Mutations in a minibinder designed against an RNA-binding S4 domain-containing protein

The starting design was an 88-residue minibinder that lay with its first and fifth helices against an RNA-binding S4 domain-containing protein from the Terrabacteria group. All structures and binding effects described here were computed, and none was measured in a laboratory.

Target sequence: MRVDKYLQISQLVRRRVMAQRLCDAGRIQINERRAKPAAPVAVGDVLDVNLGERRLRVRVLHLPASPREAARTAPFEILDQERTGRWP

Starting design: ELELLLDLIDILFKDPDFDENSLHALIDIAKNAKDLKERKKALKKVDVKKYKPKKKKSKDELKKELKEIAKKKPDFLDYLMSQIIRIA

Modelled complex:
Amino acid sequence: MRVDKYLQISQLVRRRVMAQRLCDAGRIQINERRAKPAAPVAVGDVLDVNLGERRLRVRVLHLPASPREAARTAPFEILDQERTGRWP
Amino acid sequence: ELELLLDLIDILFKDPDFDENSLHALIDIAKNAKDLKERKKALKKVDVKKYKPKKKKSKDELKKELKEIAKKKPDFLDYLMSQIIRIA
Repeated sequence: MRVDKYLQISQLVRRRVMAQRLCDAGRIQINERRAKPAAPVAVGDVLDVNLGERRLRVRVLHLPASPREAARTAPFEILDQERTGRWP
Repeated sequence: ELELLLDLIDILFKDPDFDENSLHALIDIAKNAKDLKERKKALKKVDVKKYKPKKKKSKDELKKELKEIAKKKPDFLDYLMSQIIRIA
């Protein structure tokens, strides 16, 4: 699954086009390496997601087939989180 | 960072489902808040999804106001980044 789709379907970034732009800006890493929008995501991967004041480090638990599946069972676990606001 | 924010605004305005009122609310909060503490307080009081500005501003006017915020309040850019991604 492409990382831009994974970010969108997991609700980390709601719009796929924005996920693509964030990848191009160097805001997304897979296993500490900068990820292009098409970069593949696998279970067990560690994502670093830099959303400005909100920064997340997550481990991929599964690749959801639909947004409903992502809502029922969290597709990632939070390993580290920086910022004062809450992430849903 | 400013360049990324301007690109994110362009992306949002190309989406016919995007409610630009949320962006108006975020920018108005950033313009009017004295510091980052006040912007957090103001954001809690305003439902950005239901915000109705007195005057609609064009995309170019909103981008111009964002550029002014970057000059006067550069510490607000990370906050605006996270909030723009959240409302998208």

On the binder's first helix, Leu4, Leu8, Ile11 and Leu12 covered a target patch that included Val17, Met18, Arg21 and Ala25. Binder Glu1, Asp7 and Asp15 formed salt bridges with target Arg27, Arg21 and Arg15, respectively. The fifth helix followed the target's Leu51–Glu53 loop, where binder Asp78 and Ser82 made backbone hydrogen bonds and Ile85 touched Leu51 and nearby Leu22. From the third helix, binder Arg39 paired with target Glu53. Each candidate carried binder mutations made on the running best and was compared with it.

With p.Arg39Leu in place, predicted binding rose sharply. Leucine gave up the salt bridge to target Glu53 and made no steady contact, but binder Lys40 took over the pairing. Binder Asp78 also gained a salt bridge to target Arg55, and Leu4 reached target Leu22, while Leu8 left target Arg21. The benefit therefore appeared indirect, perhaps because a nonpolar residue at 39 let its surroundings settle differently. This candidate became the running best.

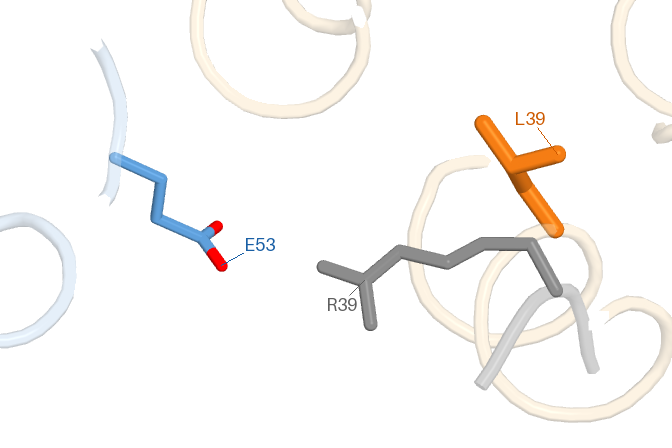
Position 39 in p.Arg39Leu with target Glu53, showing the old side chain in gray, the new one in orange and the target residue in blue. Here and below, any dashes link polar atoms that lie close in one sampled model; a bond that most other predictions lack is treated as absent in the text.

When the binder took on p.Leu4Ile + p.Asp7Met + p.Asp15Ser + p.Lys40Ser, its predicted engagement was severely impaired. No reliable binding arrangement emerged, and the candidate was dropped. The set removed the charges that had paired with target Arg21, Arg15 and Glu53, a plausible cause, although the branched isoleucine at 4 could also have contributed.

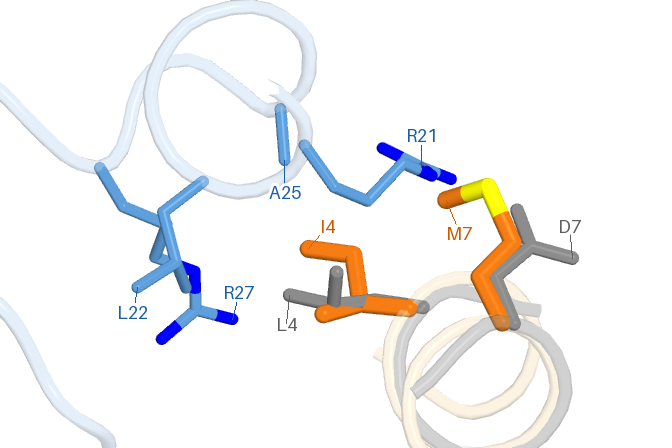
Mutations p.Leu4Ile and p.Asp7Met laid onto the earlier pose, with target Arg21, Leu22, Ala25 and Arg27.

Probably, p.Asp7His + p.Asp15Val + p.Asp78Trp + p.Met81Gln left the binder holding the target far less tightly. Its placement became uncertain, and it was rejected. The aspartates had complemented target Arg21, Arg15 and Arg55, which their replacements could not do by charge. Glutamine also brought a polar amide to where methionine had rested on target Arg27, Leu51 and Gly52.

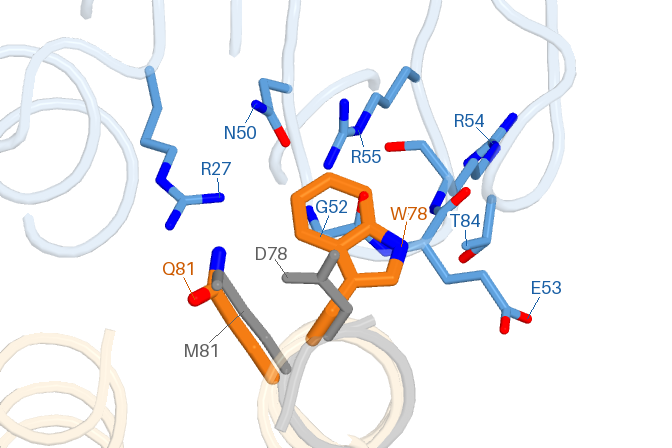
Mutations p.Asp78Trp and p.Met81Gln laid onto the earlier pose, with target residues including Arg27, Gly52, Glu53 and Arg55.

The modelled grip of the p.Leu12Gln variant loosened. Leucine had lain against target Arg15 and Met18, whereas glutamine kept only Met18. Binder Asp15 gained a salt bridge to target Arg14, but Ser82 lost its backbone hydrogen bond to target Leu51. A hydrophobic side chain seemed better suited to the methionine and the arginine's aliphatic stem, and Leu12 was retained.

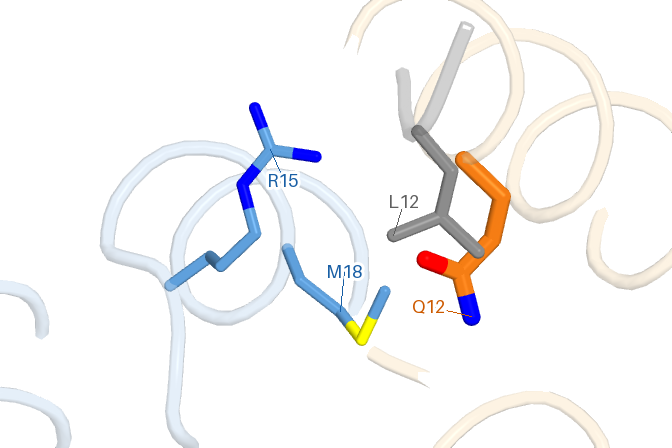
Mutation p.Leu12Gln with target Arg15 and Met18.

Following p.Leu4Phe + p.Leu12Ile + p.Asp15Gly + p.Asp78Glu, the binder was predicted to bind much more weakly. It had no dependable docked position and was discarded. Phenylalanine may have crowded the site around target Ala25, and glycine removed the charge facing target Arg15. The milder changes reshaped the side chains meeting target Met18 and Arg55, and could not be judged separately.

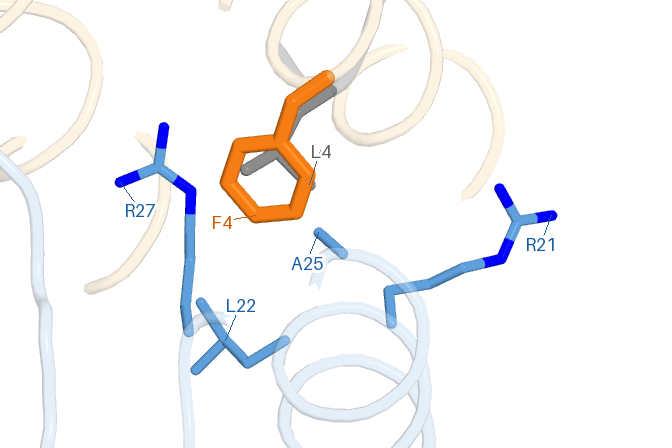
Mutation p.Leu4Phe with target Arg21, Leu22, Ala25 and Arg27.

The model indicated that p.Leu4Trp + p.Tyr79Trp + p.Met81Trp + p.Ile85Arg greatly weakened the interface. No credible complex resulted, and none of these was kept. The tryptophans added bulk where the binder had met target Ala25, Glu53 and Gly52. Arginine placed a charge at a position that had faced the hydrophobic target Leu22 and Leu51, so either crowding or burial of charge could have been responsible.

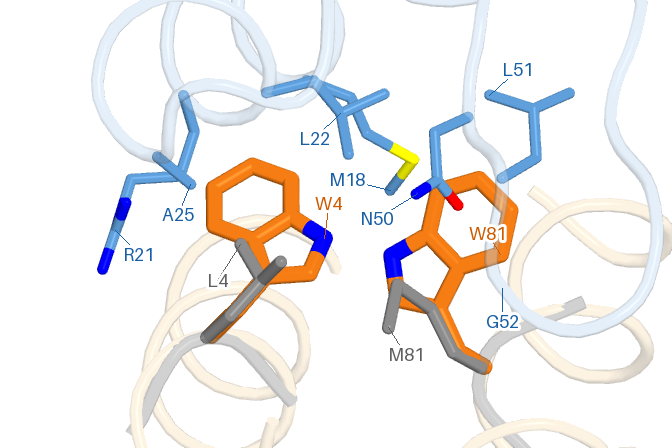
Mutations p.Leu4Trp and p.Met81Trp laid onto the earlier pose, with target residues including Arg21, Leu22, Ala25, Leu51 and Gly52.

With p.Leu8Ile + p.Leu36Ile + p.Met81Lys + p.Ser82Asp in place, computed binding fell steeply. The binder could not be placed with confidence, and the running best stood. Lysine at 81 risked repulsion from target Arg27, and aspartate at 82 put a negative charge near target Glu53. The isoleucines altered a contact with target Met18 at position 8 and only a marginal one with Glu53 at 36.

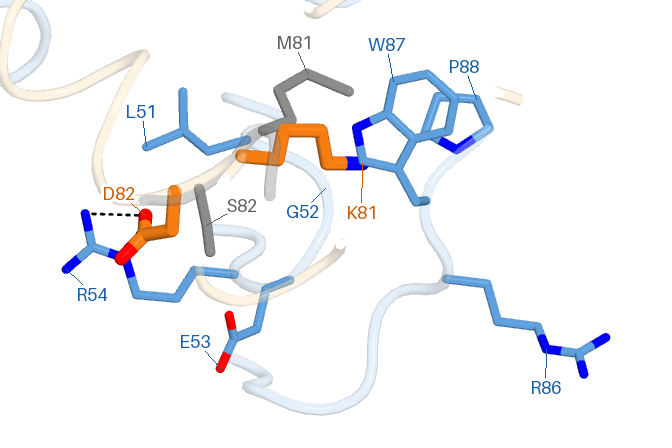
Mutations p.Met81Lys and p.Ser82Asp with target residues including Leu51, Gly52, Glu53 and Arg54.

Once the binder took on p.Glu1Asn + p.Leu8Tyr + p.Ile11Val + p.Ile85Tyr, its expected engagement was heavily impaired. The complex was poorly defined, and the set was rejected. Asparagine removed the charge paired with target Arg27, and valine offered less surface to Val17, Met18 and Arg21. The tyrosines may have fitted poorly by bringing bulk and hydroxyl groups to nonpolar target Met18, Leu22 and Leu51.

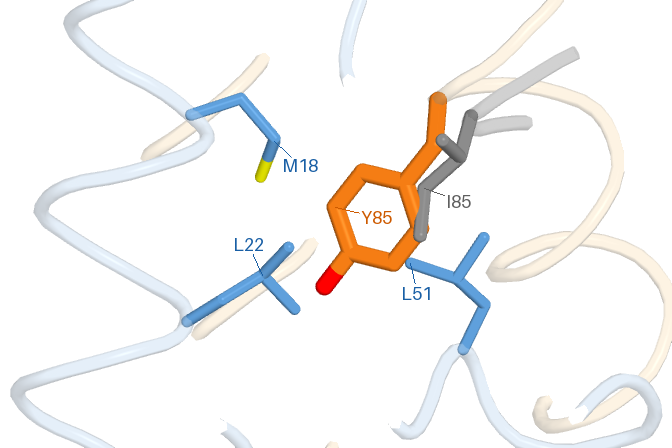
Mutation p.Ile85Tyr with target Met18, Leu22 and Leu51.

By prediction, p.Leu8Phe + p.Lys44Asp left the binder holding the target more tightly. Leu8 had touched only target Met18, while the larger, nonpolar phenylalanine ring spanned Met18 and Leu22. Binder Leu4 lost target Leu22, and Ile11 lost target Arg21. Position 44 made no steady contact before or after, which made the ring the likelier contributor, although neither mutation was tested alone. Both entered the running best.

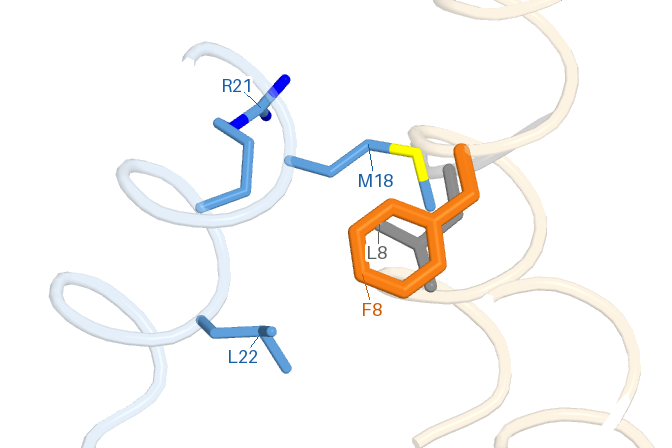
Mutation p.Leu8Phe with target Met18, Arg21 and Leu22.

The predicted grip of the p.Lys40Glu + p.Ala88Tyr variant neither tightened nor loosened appreciably. Glutamate replaced the salt bridge to target Glu53 with a close approach of like charges. Tyrosine kept the backbone hydrogen bond to target Arg15 but leaned on Arg14 instead of Arg15 and Met18. Binder Ile87 gained a backbone hydrogen bond to Arg15, while Asp15 stopped packing against it. The effects may have cancelled or simply been small, and neither mutation was adopted.

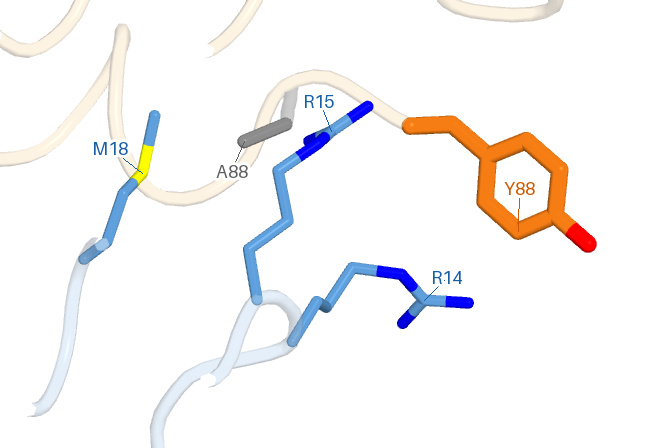
Mutation p.Ala88Tyr with target Arg14, Arg15 and Met18.

Following p.Asp35Ser, the binder was predicted to bind about as strongly as before. Neither residue at this loop position had lasting contact with the target, consistent with the charge mattering little there. Asp35 was retained.

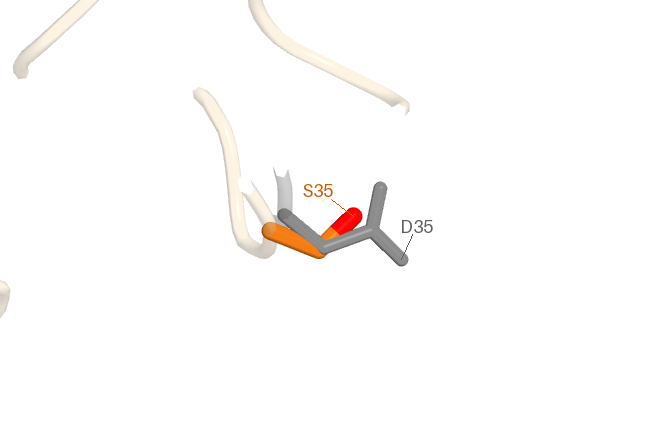
Mutation p.Asp35Ser, with no target residue close enough to be drawn.

The model indicated that p.Ile11Met + p.Leu12Asn + p.Asp15Glu + p.Phe18Gln severely weakened the interface. It gave no trustworthy arrangement, and the candidate was dropped. Asparagine made position 12 polar, as glutamine had, and may again have suited target Arg15 and Met18 poorly. However, the contact of Ile11 with target Val17 and Met18 also changed, as did the reach of the acid at 15. Binder Phe18 had only grazed target Arg15.

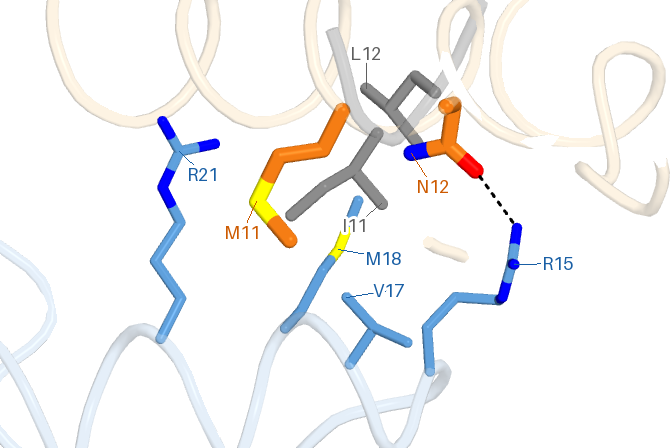
Mutations p.Ile11Met and p.Leu12Asn with target Arg15, Val17, Met18 and Arg21.

With p.Ile29Val + p.Leu39Ile + p.Val48Ala + p.Asp75Glu in place, predicted binding rose. None of these positions touched the target steadily, before or after. Elsewhere, binder Ser82 came to rest on target Glu53, and Ile87 gained a backbone hydrogen bond to target Arg15. Packing was lost between binder Asp78 and Glu53, and from binder Asp15 and Ala88 to Arg15. These exchanges did not clearly explain the gain, which may have reflected adjustments within the binder. The whole set entered the running best.

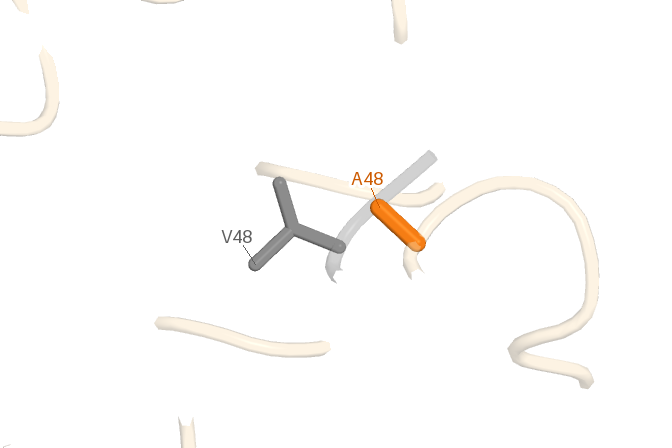
Mutation p.Val48Ala, with no target residue near enough to be shown.

When the binder took on p.Ile11Leu + p.Asn21Asp + p.Asp78Ile + p.Ala88Ser, its modelled engagement was greatly impaired. Its position on the target was unresolved, and it was discarded. Isoleucine at 78 could not pair with target Arg55 and might have disturbed the backbone hydrogen bond to Glu53. Positions 11 and 88 had also contacted the target, at Val17 and Met18 and at Arg15 respectively, whereas 21 had no steady contact. The cause was not isolated.

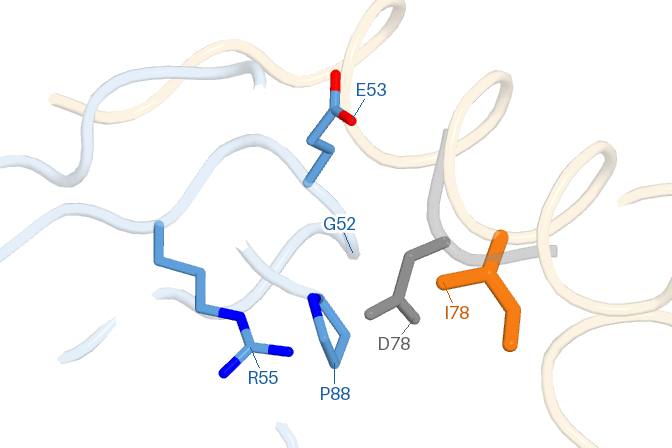
Mutation p.Asp78Ile laid onto the earlier pose, with target residues including Gly52, Glu53 and Arg55.

Probably, p.Leu4Arg + p.Asp15Gly + p.Phe18Tyr + p.Ile87Thr left the binder holding the target much less tightly. No convincing complex was obtained, and the running best stood. Arginine replaced a leucine lying on target Arg21 and Ala25, inviting repulsion, while glycine removed the salt bridge partner of target Arg15. Binder positions 18 and 87 also bordered Arg15, through a glancing contact and a backbone hydrogen bond, and could have contributed.

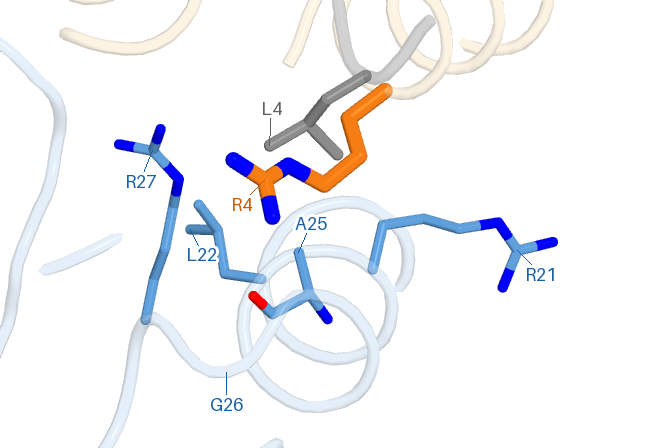
Mutation p.Leu4Arg laid onto the earlier pose, with target residues including Arg21, Ala25 and Arg27.

The computed grip of the p.Lys14Ala + p.His24Asn variant was essentially unchanged. These positions, on the binder's first and second helices, had no steady target contact in either form. Binder Asp78 regained its packing against target Glu53 without evident benefit, and the pair was not adopted.

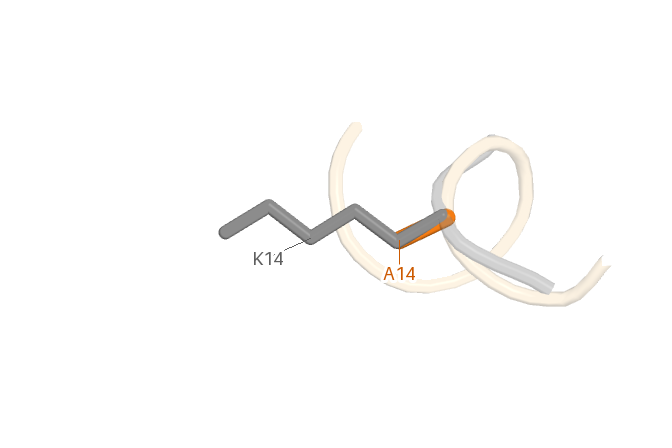
Mutation p.Lys14Ala from the paired variant, with no target residue close enough to be drawn.

Following p.Lys14Ala alone, predicted binding remained about as strong as before. Position 14 stayed out of the interface, and binder Asp78 again touched target Glu53, so that shift did not require the change at 24. Lys14 was retained.

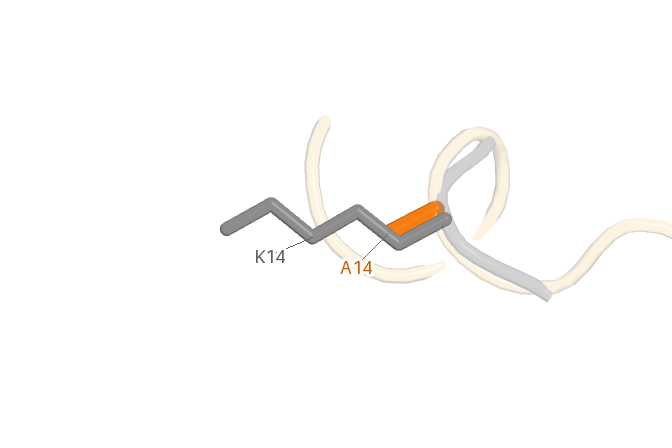
Mutation p.Lys14Ala on its own, with no target residue near enough to be shown.

The model indicated that p.Lys14Ala + p.Asp35Ser left the interface about as strong as it had been. Neither position engaged the target, and removing both charges offered no more than removing either one. The running best was unchanged.

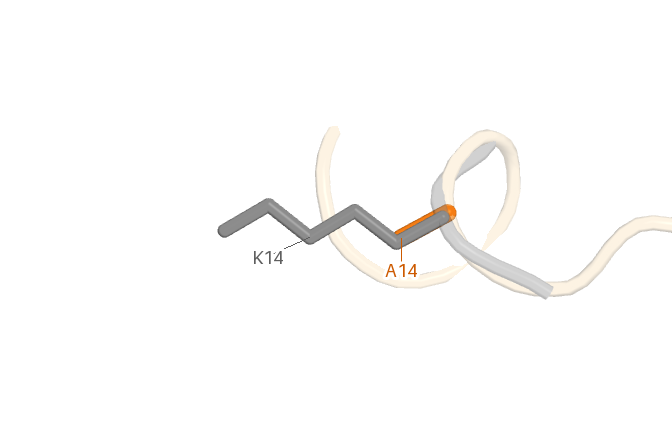
Mutation p.Lys14Ala in the variant also carrying p.Asp35Ser, with no target residue close enough to be drawn.

The best design overall differed from the start by p.Leu8Phe + p.Ile29Val + p.Arg39Ile + p.Lys44Asp + p.Val48Ala + p.Asp75Glu. It was predicted to bind far better than the starting design, with a confidently modelled interface.

Final design: ELELLLDFIDILFKDPDFDENSLHALIDVAKNAKDLKEIKKALDKVDAKKYKPKKKKSKDELKKELKEIAKKKPEFLDYLMSQIIRIA

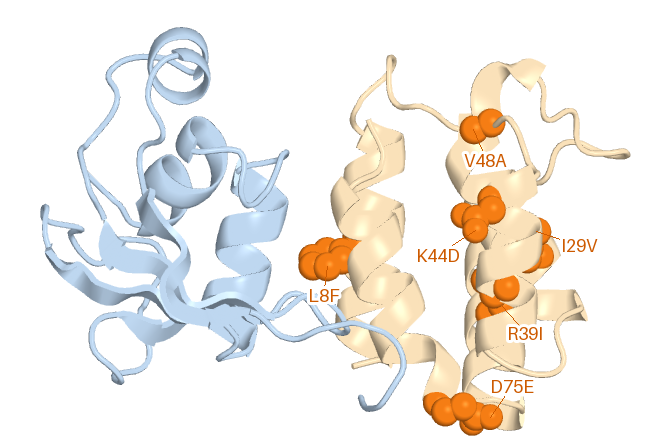
The whole final complex, with the target in pale blue, the binder in pale orange and the side chains that differ from the start as orange spheres.

The predictions favored a hydrophobic binder face edged with acidic residues. That face comprised Leu4 on target Arg21 and Ala25, Phe8 across Met18 and Leu22, Ile11 on Val17 and Met18, Leu12 on Arg15 and Met18, Met81 on Arg27, Leu51 and Gly52, and Ile85 on Leu22 and Leu51. Around it, binder Glu1, Asp15 and Asp78 paired with target Arg27, Arg15 and Arg55. Backbone hydrogen bonds tied binder positions 78 and 82 to target Glu53 and Leu51, and positions 86–88 to target Arg14 and Arg15. Binder Tyr79 and Lys40 met target Glu53, although the lysine's salt bridge appeared dispensable in one paired change.

The clearest preferences, each supported by a single mutation, were for a nonpolar residue over arginine at binder position 39 and for leucine over glutamine at 12. The predictions also argued against stripping the acids that faced target arginines, or putting charged or much bulkier residues at binder positions 4, 81 and 85, though that evidence came only from combined mutations.